# Mutations in an antibody Fv against a Maribacter CheY-like domain

The target is a CheY chemotaxis protein or CheY-like receiver domain from Maribacter: MSSVFLVIDDDLVSQFTARYAVEQCSTDTQIYVCESAIEALELLTKLKNEDKPIPDYILLDLVMPEMDGWEFIDQLQNYNANINKIKVFIMSAFTNSKDREKAKQHQFIEGYYEKPLSKNMVQNMIK

The starting Fv has a heavy chain (HC) and a light chain (LC): VH: QVQLQESGPGLVKPSQTLSLTCSFSGFSLSLSGYLVGWIRQPSGKGLEWLAYILSGDDAYYNPSLKSRLTISKDTSKNQVSLKITSVTAADTAVYFCARLGKRGFDYWGQGTLVTVSS VL: DIQMTQSTSSLSASVGDRVTITCRASQRINKRLAWYQQKPGKAVKLLIYYASKLQSGVPSRFSGSGSGTDYTLTISSLQQEDFATYFCQQSYTDPLTFGQGTKLEIK

Here is the predicted structure of the unmutated complex.
């Protein structure tokens, strides 16, 4: 059973640690990595137009230049009717009670994790 | 100020284990956001990435060398060590430690030459 | 593994020249490319990240460009201190790989 992950983070170290954590959970995963929210929206459009599987999981950093993670979530909600099948997880370098509470109240956000992403965190996502 | 410094044996005989230590300052591996890795350069050749140490005890190794490499850290001493077993003349190189940050390998040590010779 | 090819191993130029160094990836790397400068006896220096973004403290005469598989480093007006070897490096996927280097020699 193949799972599709999309990592959205402008930090190279965060991208590598997230990819490593996902790869340690299963050899039957597909992983896309985007350095910006804009690149991620372009990828999602491309996958839809090519009839390729859209992500099952999005691992999203909040702090990014040009379009931040909250803006990405707003744009994602306008994407299409299948948005409810995507599990969105926020990844943060530091605990922020305001962002954590906002994520907890948000119907499209499945969880909130502190970076670096671990194998155990990913295992909990796919359960 | 971020600094990294390699130390090594200089000369190692074939079939022995090469041990290297990177001492660094100005940042901590106990905080998220930075990794430390090892890169080598044989004389007159390009750079070859060897390994980086991850958060916790995990490490990622260059697959072509993985069976001979061990990377470890001592967070209390701000040190990262690399061992290469069963060395041959092909392991003769300048060995660098470098910090991987948000943008790339942003700080490097000066490098230490290791020669494998009988 | 993604092979990084710098087709020119050595390049000669004069102070004041515009110099372009090229790098080709064996597959598309979505601008996950960095440029490094290596001078004899000195620590390697990060110049450019994400193909075109200038690292802090790097002179503005350095610039990067490219997309897909083809990337370039440009020095707009070569200075005496720019004598060095220049490496590209991809960060798109593990293992991280470097180009073979281009040695820039000043006439």
């Amino acid at each position: 059973m193949s799972s599709v992950f999309l990592v959205i983070d402008d930090d190279l170290v965060s991208q590598f640690t997230a990819r490593y954590a996902v790869e340690q959970c299963s050899t039957d995963t597909q992983i896309y990595v985007c350095e910006s929210a804009i690149e991620a929206l372009e990828l999602l459009t491309k996958l839809k137009n090519e009839d390729k599987p859209i992500p099952d999981y999005i691992l999203l950093d909040l702090v990014m230049p040009e379009m931040d993670g909250w803006e990405f979530i707003d744009q994602l909600q306008n994407y299409n009717a299948n948005i409810n099948k995507i599990k969105v997880f926020i990844m943060s370098a530091f605990t922020n009670s305001k962002d954590r509470e906002k994520a907890k109240q948000h119907q499209f956000i499945e969880g909130y994790y502190e970076k670096p992403l671990s194998k155990n965190m990913v295992q909990n996502m796919i359960k | 100020q971020v600094q990294l410094q390699e130390s090594g044996p200089g000369l190692v005989k074939p079939s022995q284990t090469l041990s290297l230590t990177c001492s660094f300052s100005g940042f901590s591996l106990s905080l998220s956001g930075y990794l430390v890795g090892w890169i080598r350069q044989p004389s007159g050749k390009g750079l070859e990435w060897l390994a980086y140490i991850l958060s916790g005890d995990d490490a990622y190794y260059n697959p072509s060398l993985k069976s001979r490499l061990t990377i470890s850290k001592d967070t209390s001493k701000n040190q990262v060590s690399l061992k290469i077993t069963s060395v041959t003349a092909a392991d003769t190189a300048v060995y660098f430690c470098a910090r991987l940050g948000k943008r790339g390998f942003d700080y490097w040590g000066q490098g230490t030459l290791v020669t494998v010779s009988s | 593994d993604i092979q990084m090819t710098q087709s020119t191993s050595s390049l000669s130029a004069s102070v004041g020249d515009r110099v372009t160094i090229t790098c080709r990836a064996s597959q598309r790397i979505n601008k996950r490319l960095a440029w490094y400068q290596q001078k004899p006896g000195k620590a390697v220096k990060l110049l450019i990240y994400y193909a075109s973004k200038l690292q802090s403290g790097v002179p503005s005469r350095f610039s990067g460009s490219g997309s897909g598989t083809d990337y370039t480093l440009t020095i707009s007006s070569l200075q005496q201190e720019d004598f060095a070897t220049y490496f590209c490096q991809q960060s798109y996927t593990d293992p991280l790989t470097f180009g073979q280097g281009t040695k820039l020699e000043i006439k």

Numbering is sequential along each chain, not by an antibody scheme. The site centres on a helical, largely hydrophobic face of the target: Leu12, Val13, Phe16, Thr17 and Tyr20. Around it lie target Arg19, Glu23, Lys115 and Pro116, and the acidic Asp10, Asp11, Glu35 and Glu39. In the starting model, HC Leu35 and Leu100 cover target Val13, while HC Tyr52 and LC Leu96 meet target Phe16. HC Lys102 and LC Arg32 form salt bridges with target Asp10 and Glu39, respectively.

Every structure here is a computational prediction, and every outcome comes from scoring its interface, not from a measurement. Each mutant is compared with its parent, the best design so far.

## HC S55R/D58F/Y60V

HC S55R/D58F/Y60V scores far below the starting Fv. In the parent, HC Ser55 rests against target Pro116 and HC Tyr60 against target Tyr20, while HC Asp58 has no consistent partner. The mutant cannot be placed reliably on the target, and the loss cannot be assigned to any one of these CDR-H2 changes.

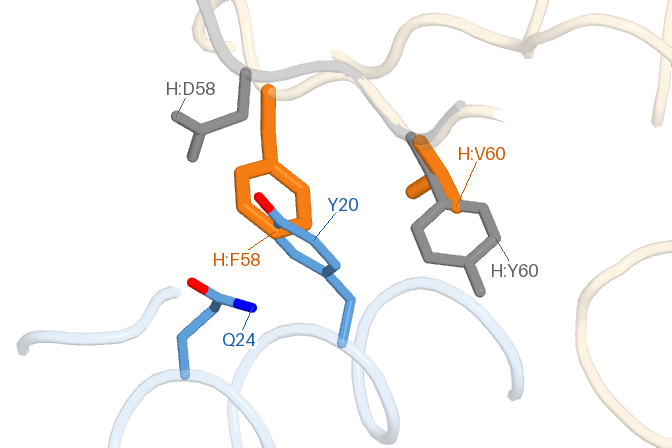
HC Y60V and D58F on the parent's pose near target Tyr20 and Gln24, with old side chains gray, new ones orange and target residues blue. Here and below, any dashes link polar atoms that lie close in one sampled model; the text follows the consensus of the predictions, so the two can differ.

## HC G33S

HC G33S comes out far ahead in the prediction and becomes the parent. Glycine and serine alike only graze target Val13, so direct contact explains little. The changes are elsewhere: HC Ser32 reaches target Lys115, HC Trp49 replaces HC Tyr52 against target Phe16, and HC Leu54 moves from target Tyr20 to Pro116. Serine allows fewer backbone conformations than glycine and may settle CDR-H1 into a more suitable shape.

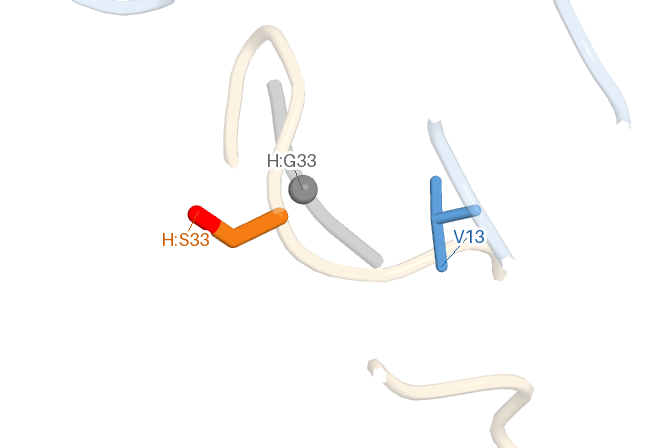
HC G33S beside target Val13.

## HC S55H

With HC S55H, the score is about level with the parent's, and the serine stays. That serine now has no lasting contact, whereas histidine reaches target Pro116. HC Tyr52 returns to target Phe16, and HC Leu54 and Asp58 meet target Tyr20. However, HC Leu35 and Trp49 leave target Phe16, and HC Ser32 leaves target Lys115. The gains and losses seem to cancel.

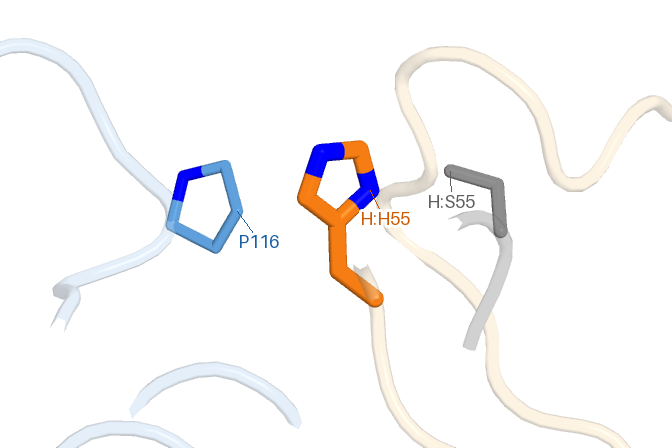
HC S55H beside target Pro116, with the parent laid onto the mutant's pose.

## HC L35W

The HC L35W mutant falls far behind in the prediction. The leucine sits against target Val13, Phe16 and Thr17, in the middle of the helical face. With tryptophan, no dependable binding mode emerges. An indole is hydrophobic too, but probably too large for this space.

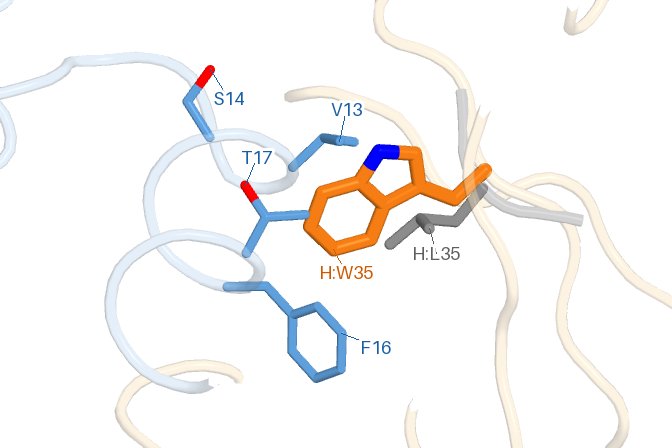
HC L35W on the parent's pose, with target Val13, Phe16 and Thr17.

## HC K102W

HC K102W scores far below the parent. This CDR-H3 lysine lies along target Asp10 and Asp11, forms a salt bridge with Asp10, and makes a backbone-to-backbone hydrogen bond with target Leu12. Tryptophan puts an uncharged, bulky ring beside that acidic loop, which plausibly explains why the model finds no settled orientation for the Fv.

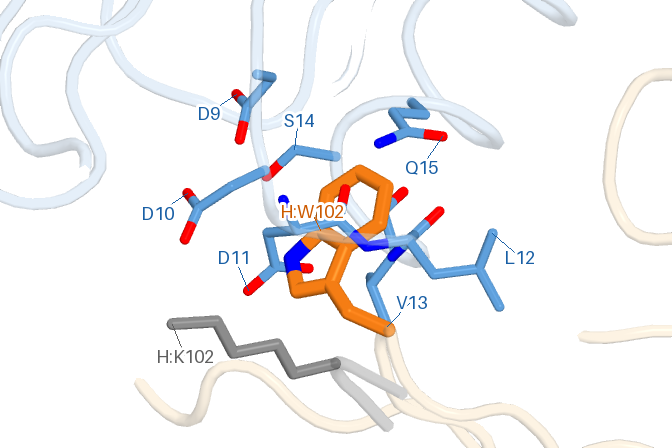
HC K102W on the parent's pose, with target Asp10, Asp11 and Leu12.

## HC L54D/K102R and LC R32Y

Combining HC L54D/K102R with LC R32Y puts the mutant far behind in the prediction, with no trustworthy complex. Aspartate brings charge to where HC Leu54 touched target Pro116. Arginine keeps the charge of HC Lys102 but changes its reach and shape. LC Arg32 hydrogen-bonds to the backbone of target Val33 and pairs with target Glu39, a salt bridge tyrosine cannot make. Any of these could contribute.

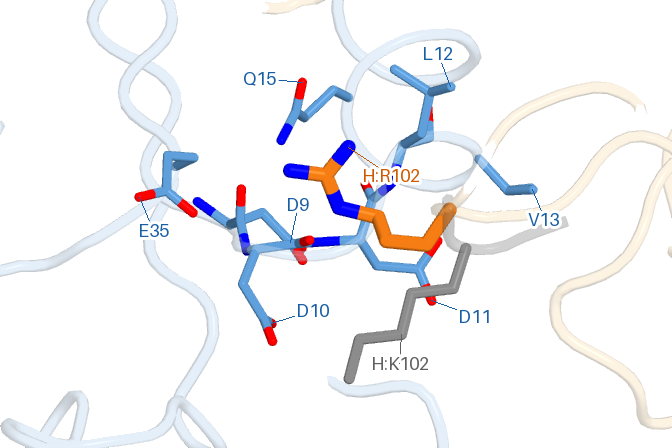
HC K102R on the parent's pose, with target Asp10, Asp11, Leu12 and Glu35.

## HC A59T/K102R and LC R32Y

HC A59T/K102R with LC R32Y also scores far below the parent, and its placement is uncertain. HC Ala59 only brushes target Tyr20. Suspicion therefore falls on the two mutations shared with the previous mutant, since both alter salt-bridging residues, though neither is tested alone.

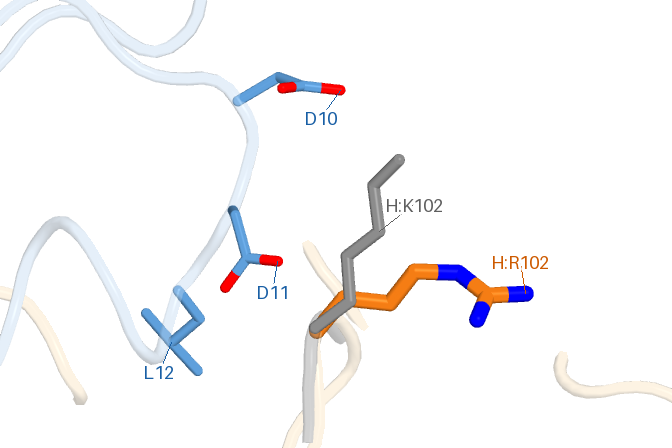
HC K102R on the parent's pose, with target Asp10, Asp11 and Leu12.

## HC Y60E and LC Y92F/D94F

HC Y60E with LC Y92F/D94F scores above the parent, and all three mutations carry forward. LC Asp94 touched target Phe16 and paired with Arg19, but also sat near the like-charged target Glu23. Phenylalanine gives up the salt bridge, removes that repulsion and offers target Phe16 an aromatic neighbour, which may be a favourable exchange.

HC Glu60 keeps the tyrosine's contact with target Tyr20 but loses Phe16 and Thr17. LC residue 92 only skims target Arg19 either way. Elsewhere, HC Tyr52 takes over from HC Leu35 and Trp49 at target Phe16, HC Leu54 regains target Tyr20, and HC Ser32 shifts from target Lys115 to Pro116. No single mutation can take the credit.

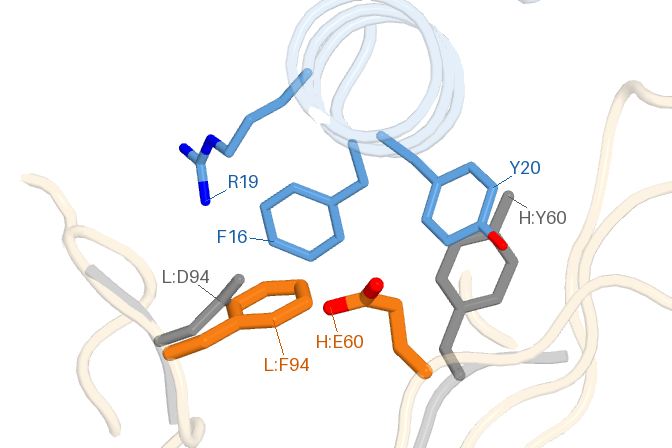
HC Y60E and LC D94F with target Phe16, Arg19 and Tyr20, the parent laid onto the mutant's pose.

## HC G101M

HC G101M comes out far behind in the prediction. The glycine lies just within reach of target Leu12 and Val13, and the methionine mutant has no well-defined docking. A long side chain may collide with the helix or distort CDR-H3 next to HC Lys102.

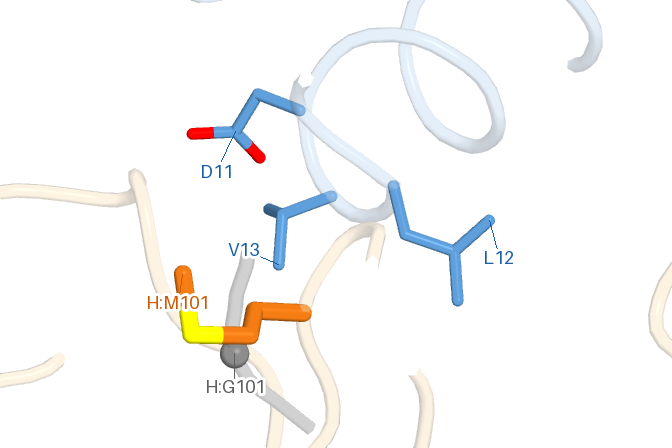
HC G101M on the parent's pose, with target Asp11, Leu12 and Val13.

## HC Y52R

The score for HC Y52R drops far below the parent's. The tyrosine ring lies against target Phe16, and with arginine the complex is no longer predicted with confidence. A flexible, charged side chain is probably a poor substitute at this hydrophobic centre.

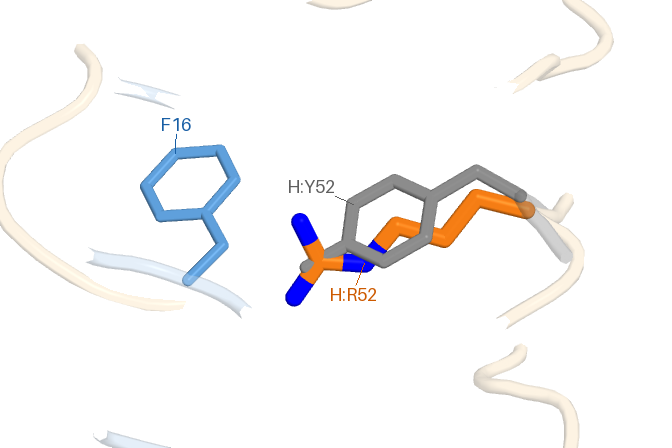
HC Y52R on the parent's pose, beside target Phe16.

## HC D58F and LC S91W/F92K

HC D58F with LC S91W/F92K lands far behind in the prediction, without a reliable arrangement. In this parent, HC Asp58 hydrogen-bonds to target Tyr20, which a phenylalanine side chain cannot do. LC Ser91 lightly touches target Leu12 and Phe16, where tryptophan may not fit, and LC Lys92 would bring positive charge near target Arg19. These effects cannot be separated.

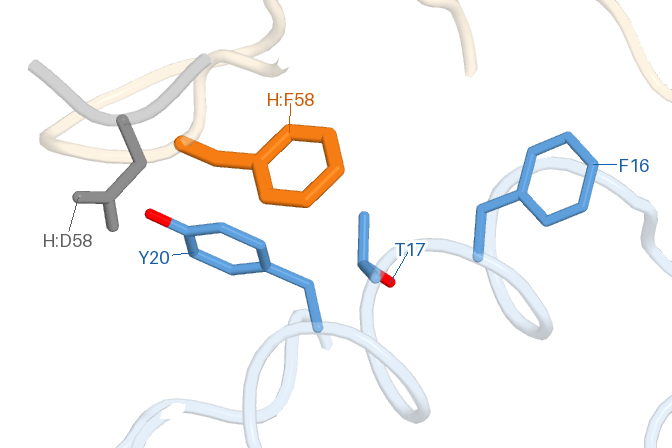
HC D58F with target Phe16, Thr17 and Tyr20.

## HC L31S

HC L31S comes out ahead in the prediction and is kept. Neither leucine nor serine holds a contact with the target here, so the contacts do not explain the gain. An indirect effect on CDR-H1 is possible.

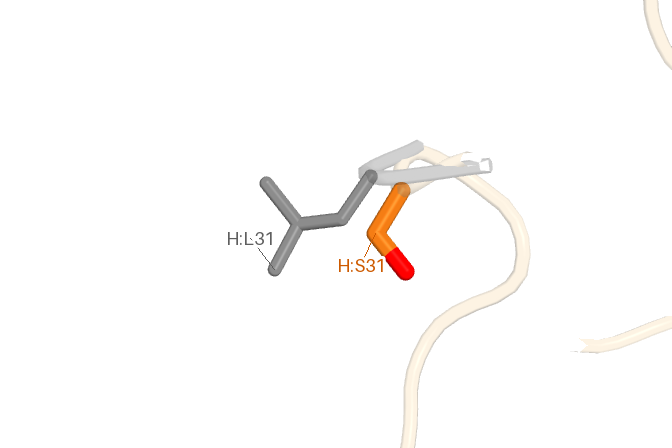
HC L31S, with no target residue close enough to draw.

## HC K102R and LC R32Y/F94D

Together, HC K102R and LC R32Y/F94D score far below the parent and yield no convincing complex. LC Phe94 lies against target Phe16 and Arg19, so reverting it may cost something, but earlier parents dock with aspartate there. The likelier cause is again the pair of changes at the salt bridges to target Asp10 and Glu39.

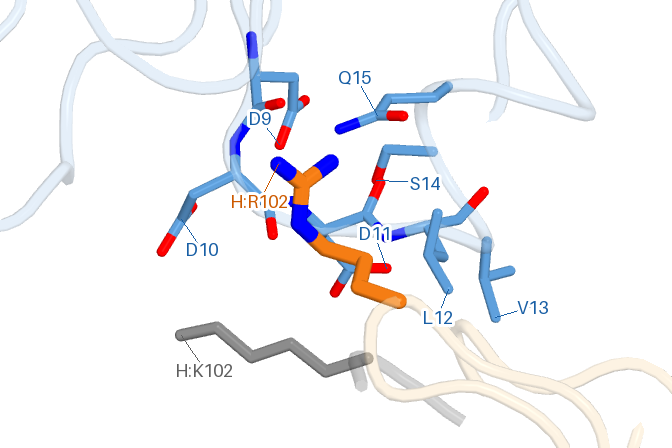
HC K102R on the parent's pose, with target Asp10, Asp11, Leu12 and Val13.

## HC A59F

HC A59F scores far below the parent. Like alanine, phenylalanine makes only glancing contact with target Tyr20, and HC Leu100 now loses its contact with target Val13. The ring may disturb how the Fv sits, although the contacts only partly explain so large a drop.

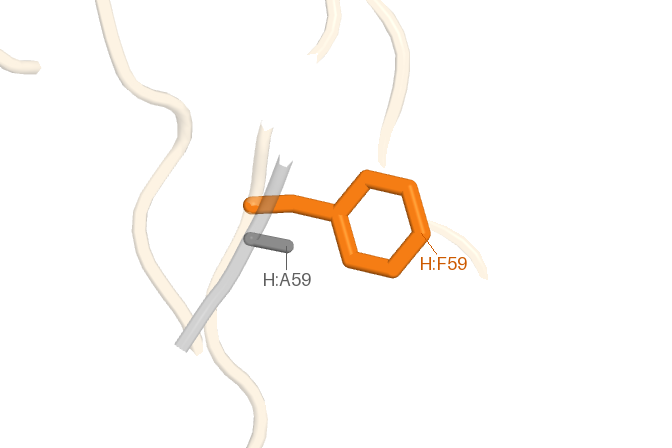
HC A59F, with no target residue near enough to show.

## The best design and what the target wants

The best design carries HC L31S/G33S/Y60E and LC Y92F/D94F. It scores far above the start, and its interface is predicted with confidence.

Its sequence is: VH: QVQLQESGPGLVKPSQTLSLTCSFSGFSLSSSSYLVGWIRQPSGKGLEWLAYILSGDDAEYNPSLKSRLTISKDTSKNQVSLKITSVTAADTAVYFCARLGKRGFDYWGQGTLVTVSS VL: DIQMTQSTSSLSASVGDRVTITCRASQRINKRLAWYQQKPGKAVKLLIYYASKLQSGVPSRFSGSGSGTDYTLTISSLQQEDFATYFCQQSFTFPLTFGQGTKLEIK

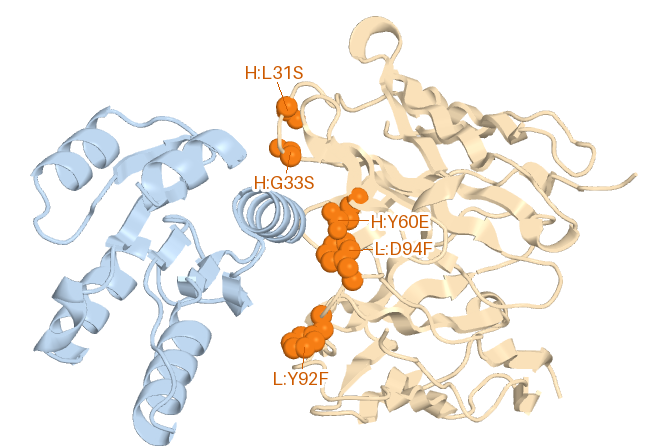
The whole complex, with the target pale blue, the Fv pale orange and side chains that differ from the start as orange spheres.

The predictions favor a close hydrophobic fit over the target helix. HC Leu35 and Leu100 cover target Val13, HC Tyr52 with LC Phe94 and Leu96 surround target Phe16, and HC Leu54 meets target Thr17 and Tyr20.

Around that core they favor polar partners, especially positive charge facing the target's acids: HC Lys102 at Asp10, LC Arg32 at Glu39 and, though never varied, LC Lys53 at Glu35. HC Asp58 supplies a hydrogen bond to target Tyr20. HC Glu60 also touches that ring, but lies near target Glu23 and may not itself be an advantage.

Small residues are preferred at HC 31, 33, 59 and 101, with serine ahead of glycine at 33. The models argue against extra bulk at HC 35, 59 or 101, arginine at HC 52, tryptophan at HC 102, and combining HC K102R with LC R32Y.